Nanobody variants against the nitrogen fixation protein NifX

The target was NifX from Desulfuromonadales: MKVAFASNDKIHVNEHFGRAEQFMIWEVGPEEAGFTGVVQVKTEGDDEADRIESRCSGLADCALVYVAEIGGPAAARLVAKKIHPIKSKEREPITTVVAKLQEVLRDSPPPWLRKALLKGERPGLEA

The starting nanobody was: QVQLVESGGGLVQAGGSLRLSCAASGRTSGTNFIGWFRRAPGKEREFVATIGWDGRIEFYTDSVKGRFTISRDHAKNTVSLQMNSLRPEDTAVYYCAAGESKTGFTDPEKYDYWGQGTRVTVSA

Predicted complex (target, then binder):
């Protein structure tokens, strides 16, 4: 599944969803994980709704997004697109978050994470 | 029907630069993403970079981030790929592609229109 991380240093989850200018994209499975690319967001919109929509569009293929902070409107918009926002511990290393996620995927993943995996398997149904 | 024409490929030494261009014509109003894929000899097509039609979102594969820049010229209906610090591993045929899907923009199967390709060769 694709997982996004709000990061300004490519190492830590350290950005607010609405202010992040880039998201690190990882492909994460139970046994393998790897950094695959970067979404860059050009913030030219004047209002919050445009900034939220741009970021959601850039993350449309993601099942999860890890952020340092997120506001209610952004979280609701992501959930409507079946993208699960997760607040990470302050400056948690991305590789640590990935390792923890893989442990859960190998062991009985909770229902919400199983549902997120199904989104990752059927991205075209999200349209 | 969208028609895509690439240009700007060629031979360059490692560390050099090239700028690829893709001219889009026809009915482009349904396009959500336009970008670049490449096919190295003996390999599958791989994603390089894509840009949202409104120019707000840029997507880069890991191996090109910081070296390649995708951009769109609204007036000329063109998309460009500025390729800096080129390496021999960047040698490939580069294809421009456009998709009407809102998802799967790193998946070649989600792109509806393709150019003929332009060859880039990076010598050691």
């Amino acid at each position: 599944m694709k997982v996004a991380f709000a990061s300004n240093d490519k190492i830590h989850v350290n950005e607010h969803f609405g202010r992040a200018e880039q998201f690190m994209i990882w492909e994460v499975g139970p046994e393998e994980a790897g950094f695959t690319g970067v979404v860059q967001v050009k913030t030219e919109g004047d209002d919050e709704a445009d900034r939220i929509e741009s970021r959601c569009s850039g993350l449309a293929d993601c099942a999860l997004v890890y952020v340092a902070e997120i506001g209610g409107p952004a979280a609701a918009r992501l959930v409507a697109k079946k993208i699960h926002p997760i607040k990470s511990k302050e400056r948690e290393p991305i590789t640590t978050v990935v390792a923890k996620l893989q442990e859960v995927l190998r062991d009985s993943p909770p229902p919400w994470l199983r549902k997120a995996l199904l989104k990752g398997e059927r991205p075209g149904l999200e349209a | 029907q969208v028609q895509l024409v690439e240009s700007g490929g060629g031979l360059v030494q490692a560390g050099g630069s090239l700028r690829l261009s893709c001219a889009a014509s026809g009915r482009t109003s349904g396009t959500n993403f336009i970008g670049w894929f490449r096919r190295a000899p003996g390999k599958e097509r791989e994603f390089v970079a894509t840009i949202g039609w409104d120019g707000r979102i840029e997507f880069y594969t890991d191996s090109v981030k910081g070296r390649f820049t995708i951009s769109r010229d609204h007036a000329k209906n063109t998309v460009s790929l500025q390729m800096n610090s080129l390496r021999p591993e960047d040698t490939a045929v580069y294809y421009c592609a456009a998709g009407e899907s809102k998802t799967g923009f790193t998946d070649p199967e989600k792109y509806d229109y393709w150019g003929q390709g332009t060859r880039v060769t990076v010598s050691a």

All structures and binding outcomes here were computed, and none was measured.

1. The first design combined Glu58→Gln and Phe59→Trp in the nanobody's CDR2 (numbered sequentially along the chain). Predicted affinity fell sharply relative to the starting nanobody, its parent. In the parent, Glu58 had made a backbone hydrogen bond with target Gln40 and a salt bridge with target Lys42, while Phe59 lay against the target's Ile25, Val38 and Val39. The mutant could not be placed reliably on NifX. Glutamine lacks the charge for the salt bridge and tryptophan may have crowded the hydrophobic patch, so either could have been responsible. Neither was kept.

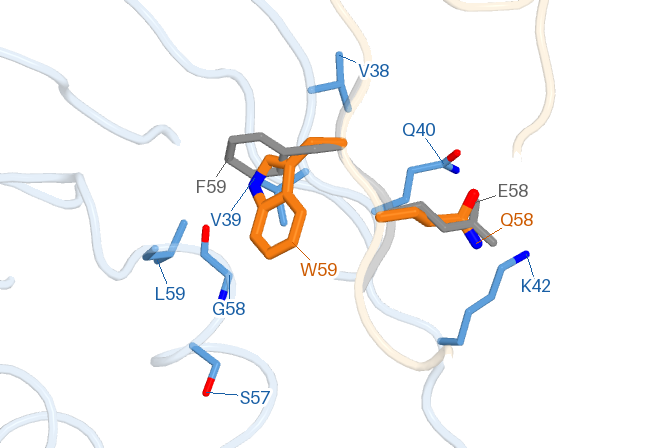
Glu58→Gln and Phe59→Trp are overlaid on the parent's pose near target Val38, Val39, Gln40 and Lys42, with old side chains gray, new ones orange and target residues blue. In every panel, a dashed line is a polar contact in that particular model; a bond that most other predictions lack is treated as absent in the text.

2. Thr103→Tyr and Gly104→Asn, both in CDR3, were predicted to be very damaging together. Thr103 had only grazed Ala60 and Asp61 in a target loop, and the backbone of Gly104 had formed a hydrogen bond with that aspartate. No dependable binding mode emerged after the change. Glycine lets a backbone approach closely and bend in ways other residues resist, which may have mattered here, although the bulky tyrosine could also have interfered. The parent was unchanged.

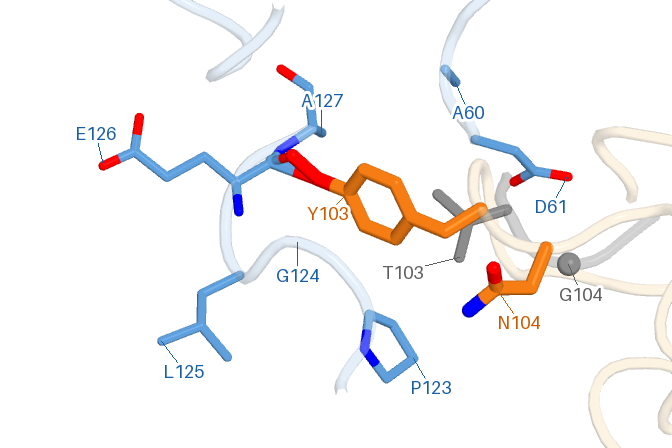
Thr103→Tyr and Gly104→Asn are shown with target Ala60, Asp61 and the stretch from Pro123 to Ala127.

3. With Arg56→Lys and Phe59→Tyr in CDR2, predicted affinity rose. Arg56 had offered only a backbone hydrogen bond to target Lys42. Lys56 kept that bond, settled against target Thr43 and formed a salt bridge with Asp46 in the same target loop. Tyr59 retained the phenylalanine's hydrophobic contacts and added target Gly37. The shorter lysine may have placed its positive charge better than arginine did, but the gain belonged to the pair. This design became the parent.

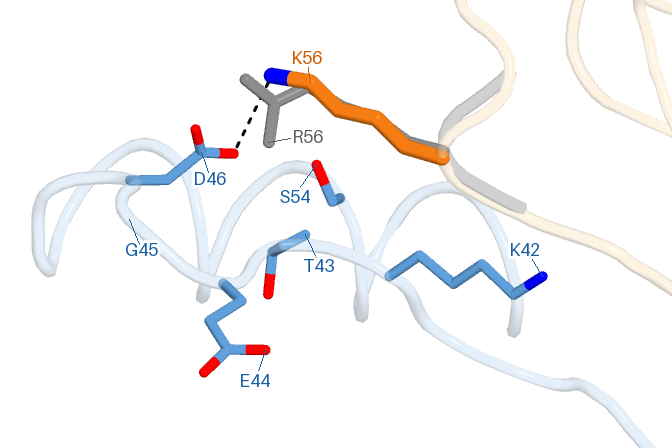
Arg56→Lys is shown beside target residues Lys42 through Asp46.

4. The CDR3 mutations Gly104→Leu and Thr106→Val were predicted to be severely harmful. In the parent, the Gly104 backbone had bonded to target Asp61, and Thr106 had lightly brushed target Lys2. The mutant gave no trustworthy complex. A leucine may have found no room where glycine approached the target, though valine also removed a hydroxyl group that could have supported the loop. Both mutations were dropped.

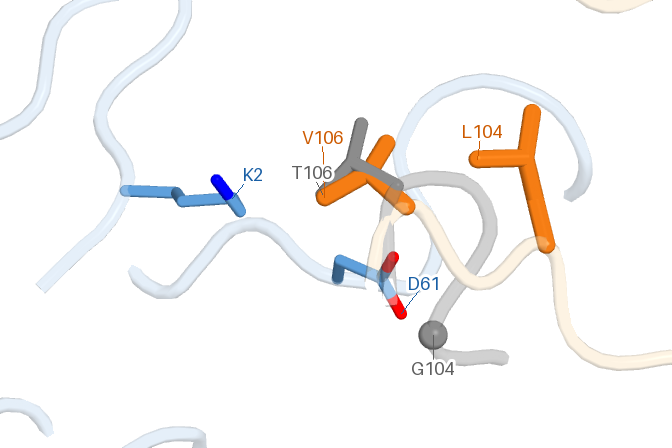
Gly104→Leu and Thr106→Val are superimposed on the parent's pose with target Lys2 and Asp61.

5. Lys56→Tyr was made alone in CDR2, and predicted affinity fell steeply. The lysine's contacts with target Lys42, Thr43 and Asp46 gave way to an uncertain placement of the whole nanobody. Losing the salt bridge was probably not the entire reason, since the starting design had docked with an arginine that made none. A flexible, positively charged side chain seemed to suit this loop better than a rigid, neutral ring. Lys56 stayed.

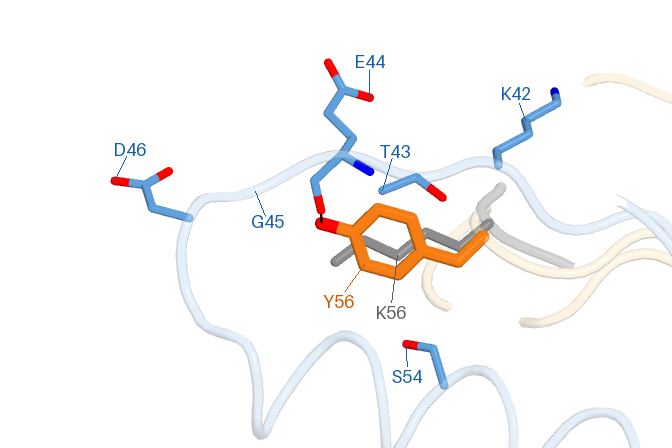
Lys56→Tyr is shown with target Lys42, Thr43, Glu44 and Asp46.

6. Asp107→Tyr, a single mutation in CDR3, was predicted to be advantageous. The aspartate had made no consistent contact with NifX, whereas the tyrosine rested against Pro123 in a loop near the target's C-terminus. Aromatic rings stack well on proline, and this added surface was the likely source of the gain. Elsewhere, a hydrogen bond between framework Lys65 and target Gln40 disappeared. Tyr107 was carried forward in the new parent.

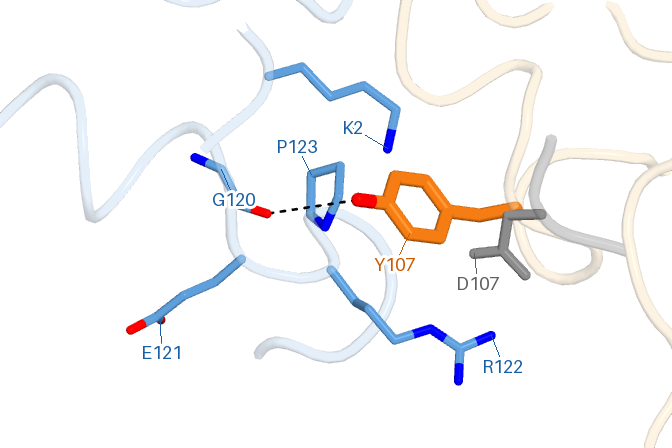
Asp107→Tyr is shown with target Lys2, Gly120, Arg122 and Pro123.

7. Gly55→Tyr in CDR2 was paired with Phe105→Asp in CDR3, and the combination was predicted to be highly damaging. Gly55 had no lasting target contact, but Phe105 had covered target Gly58, Ala60 and Asp61 and bonded to Asp61 through its backbone. The mutant's position on the target was unresolved. An aspartate beside target Asp61 would be expected to repel it, and replacing Gly55 might have strained the CDR2 turn. The parent was retained.

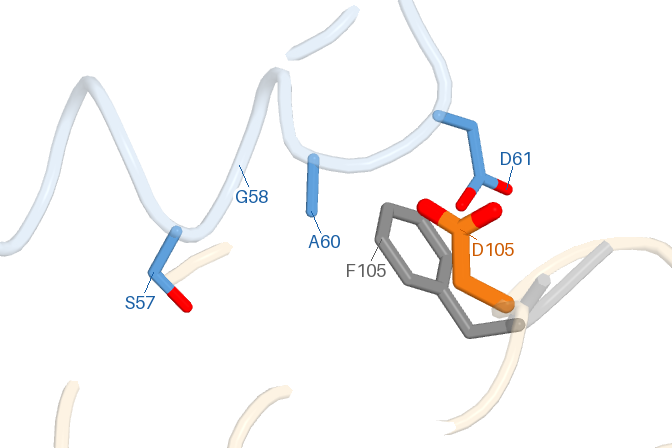
Phe105→Asp is overlaid on the parent's pose near target Ser57, Gly58, Ala60 and Asp61.

8. Ile57→Asn in CDR2 and Phe105→Glu in CDR3 brought a large fall in predicted affinity. Ile57 had fitted against target Val41, on a strand, and Ser54 and Gly58, on a helix, while Phe105 had lain over target Gly58, Ala60 and Asp61. With both hydrophobic side chains made polar, no convincing complex was found. The outcome was consistent with an acid at position 105 being unwelcome near target Asp61, but losing the isoleucine could equally have explained it. Neither mutation went forward.

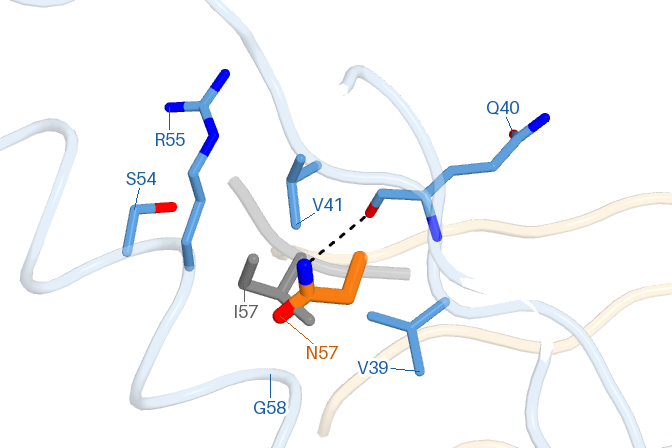
Ile57→Asn is shown among target Val39, Val41, Ser54 and Gly58.

9. Gly99→Thr and Phe105→Val, both in CDR3, were predicted to be helpful. Position 99 made no steady contact before or after. Val105 only skimmed target Asp61, giving up the packing and backbone hydrogen bond of Phe105. CDR2 contacts shifted toward the target helix: Ile57 exchanged target Val41 for Ser57, and Tyr59 left target Ile25 to lie against Gly58 and form a hydrogen bond with its backbone. The smaller valine may have made room for this, or the threonine may have steadied CDR3. Both entered the parent.

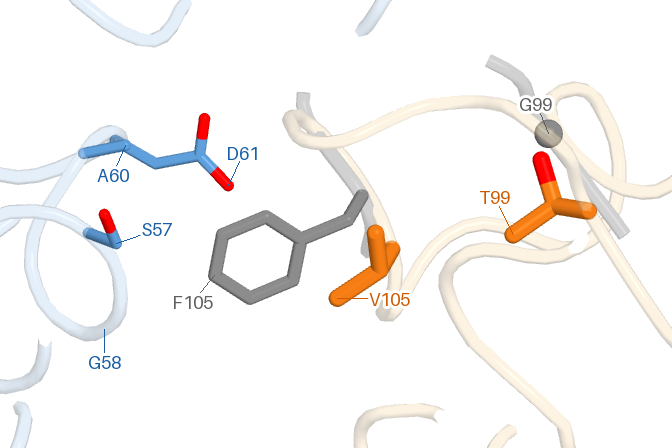
Gly99→Thr and Phe105→Val are shown with target Ser57, Gly58, Ala60 and Asp61.

10. After Gly104→Ser and Val105→Ala in CDR3, predicted affinity fell far below the parent's. A complex was still modelled, but neither new residue held a contact with the target, and the backbone bond from position 104 to target Asp61 was gone. Nanobody Thr103 gained a contact with target Ala60, Thr106 bonded to target Lys2, and Ile57 returned from target Ser57 to Val41. These adjustments evidently did not compensate. Even a small side chain at 104 may have disturbed the loop, though the alanine's share was unknown. The design was set aside.

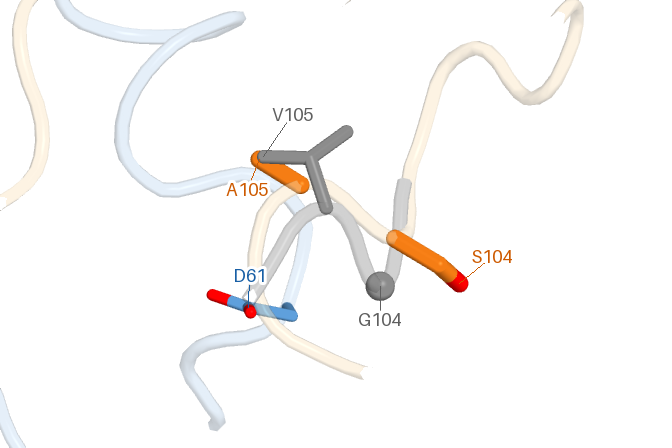
Gly104→Ser and Val105→Ala are shown beside target Asp61.

11. The CDR2 pair Lys56→Val and Glu58→Tyr was predicted to be very harmful. The parent had matched opposite charges at both positions, Lys56 with target Asp46 and Glu58 with target Lys42, alongside backbone bonds to target Lys42 and Gln40. Neither replacement could form a salt bridge, and the nanobody had no reliable docking position. The charge pairs may have helped hold the two backbones in register. The parent kept both charged residues.

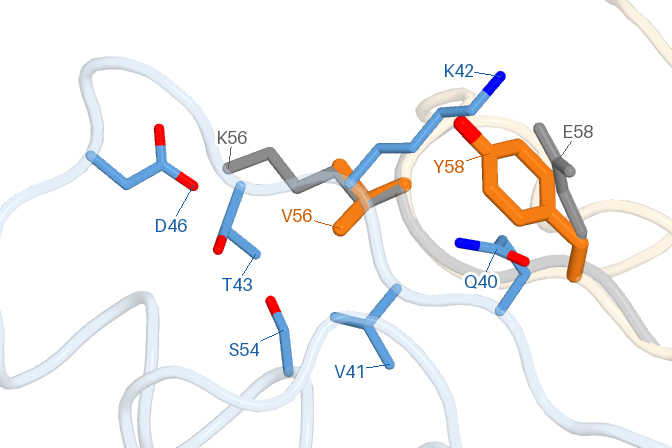
Lys56→Val and Glu58→Tyr are laid over the parent's pose with target Gln40, Lys42, Thr43 and Asp46.

12. Glu58→Ile in CDR2 came with Gly104→Ile in CDR3, and predicted affinity fell greatly. Glu58 had engaged target Gln40 and Lys42, and Gly104 had bonded to target Asp61. The new model was too uncertain to assign contacts. Isoleucine removed a complementary charge at one site and put a branched, conformationally restricted residue in place of glycine at the other. Either might have been enough, and both were discarded.

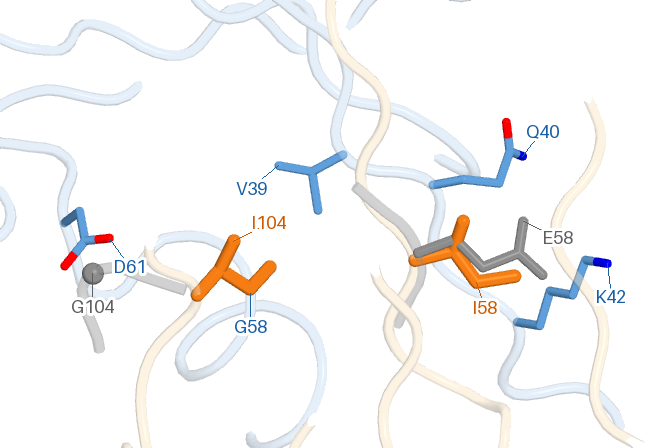
Glu58→Ile and Gly104→Ile are superimposed on the parent's pose near target Gln40, Lys42 and Asp61.

13. Phe33→Tyr in CDR1 and the reversion Tyr59→Phe in CDR2 were predicted to be advantageous together. Phe33 had no regular target contact, while Tyr33 just reached Ser57 on the target helix. Phe59 stayed against target Val39 and Gly58 but lost the tyrosine's hydrogen bond to the Gly58 backbone. These contacts did not readily explain the gain, although they suggested that the ring at 59 mattered more than its hydroxyl. This design became the parent.

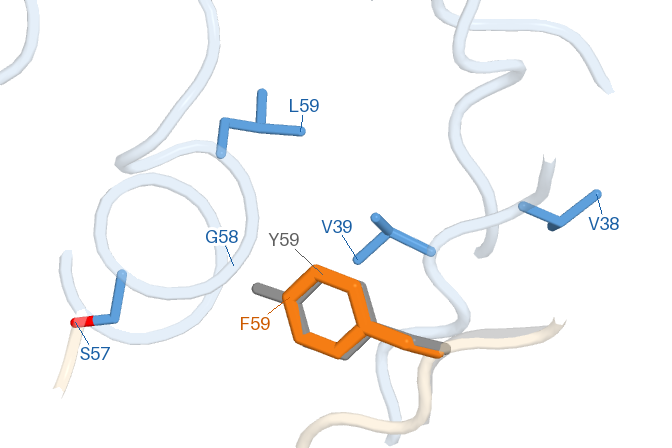
Tyr59→Phe is shown with target Val38, Val39, Ser57 and Gly58.

14. With Glu58→Asn in CDR2 and Thr103→Asn in CDR3, predicted affinity fell sharply. Asn58 preserved the backbone bond to target Gln40 but lost both the packing and the salt bridge with target Lys42. Asn103 grazed target Ala60 and Asp61 much as threonine had. Elsewhere, nanobody Ile57, Lys65 and Tyr107 lost contacts with target Ser54, Gln40 and Arg122, respectively. The pattern pointed to the reach and charge of Glu58 without isolating them. Neither mutation was adopted.

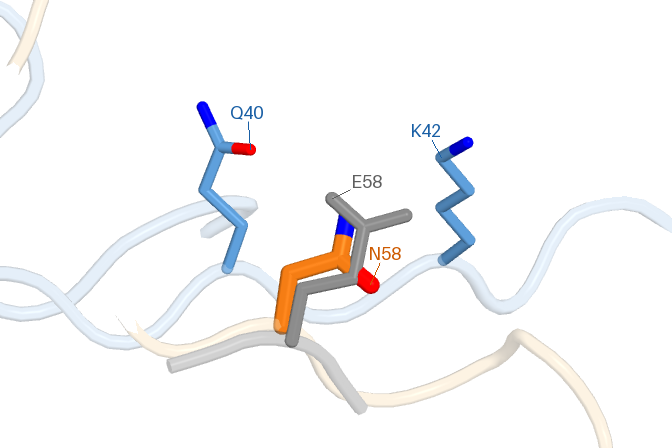
Glu58→Asn is shown next to target Gln40 and Lys42.

15. Phe59→Glu in CDR2, together with Thr103→Ala in CDR3, was predicted to be severely damaging. Phe59 had covered target Val39 and Gly58, whereas Thr103 had only a glancing contact with target Ala60 and Asp61. No credible binding arrangement remained. Putting a carboxylate on that nonpolar patch was the likelier cause, since burying an unpaired charge is costly. The parent stood.

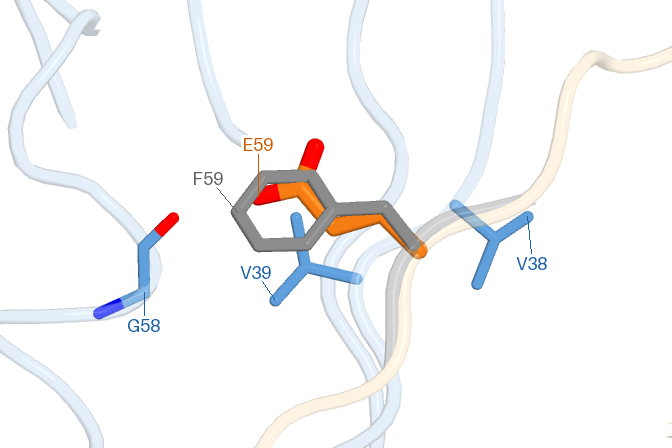
Phe59→Glu is overlaid on the parent's pose with target Val38, Val39 and Gly58.

16. Lys102→Glu and Tyr107→Glu in CDR3 were predicted to be harmful. Position 102 touched target Ala60 lightly with either side chain. In the parent, Tyr107 had nestled against target Lys2, Arg122 and Pro123 and bonded to the backbone of Gly120, but Glu107 made no steady contact. Nanobody Glu109 also lost its salt bridge with target Arg122, and Lys110 lost its contact with target Pro123. Despite its basic residues, this patch appeared to prefer a ring to an acid, as in design 6. The mutations were not kept.

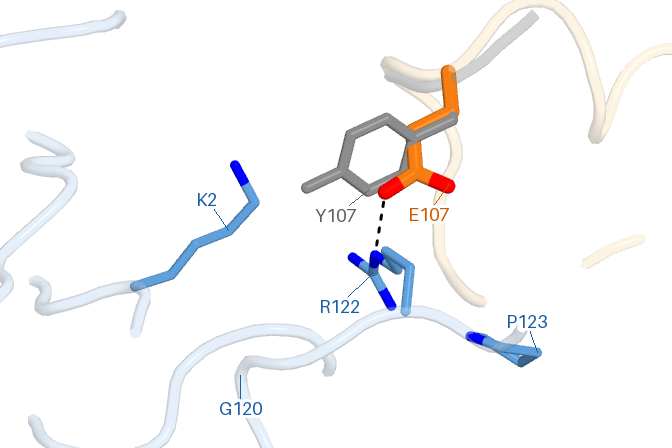
Tyr107→Glu is shown among target Lys2, Gly120, Arg122 and Pro123.

Design 13 was the best overall, with predicted affinity far above the start and a confidently modelled interface. It differed from the start by Phe33→Tyr, Arg56→Lys, Gly99→Thr, Phe105→Val and Asp107→Tyr.

Its sequence was: QVQLVESGGGLVQAGGSLRLSCAASGRTSGTNYIGWFRRAPGKEREFVATIGWDGKIEFYTDSVKGRFTISRDHAKNTVSLQMNSLRPEDTAVYYCAATESKTGVTYPEKYDYWGQGTRVTVSA

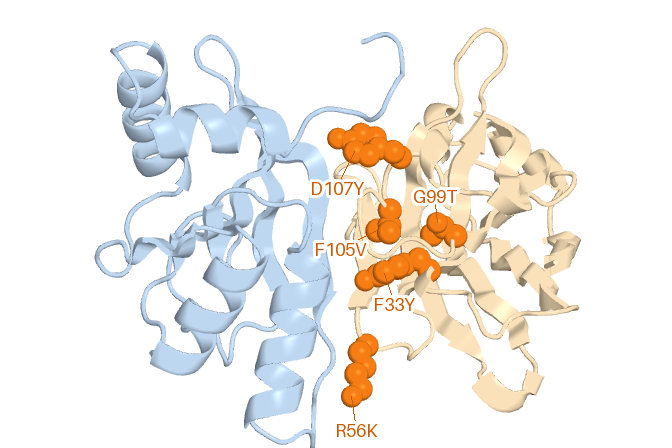
The whole final complex is shown with NifX pale blue, the nanobody pale orange and the side chains that differ from the start as orange spheres.

The predictions favored a binder that ran its backbone along the target from Thr36 to Lys42, with nanobody Asp62, Tyr60, Glu58 and Lys56 bonding to target Thr36, Val38, Gln40 and Lys42, respectively. In CDR2 they favored lysine at 56 facing target Asp46, glutamate at 58 facing target Lys42, hydrophobic isoleucine at 57 against the helix, and phenylalanine or tyrosine at 59 over target Val39 and Gly58. In CDR3 they favored glycine at 104 for the backbone bond to target Asp61, and tyrosine at 107 against target Lys2, Arg122 and Pro123, supported by nanobody Glu109 and Lys110. Position 105 did not need a ring, as valine served there.

The predictions disfavored designs that removed the charge at 56 or 58, made 57 polar, gave 104 a side chain, or placed an acid at 59, 105 or 107. Only the preferences for lysine over tyrosine at 56 and tyrosine over aspartate at 107 came from single mutations, and the rest were inferred from pairs.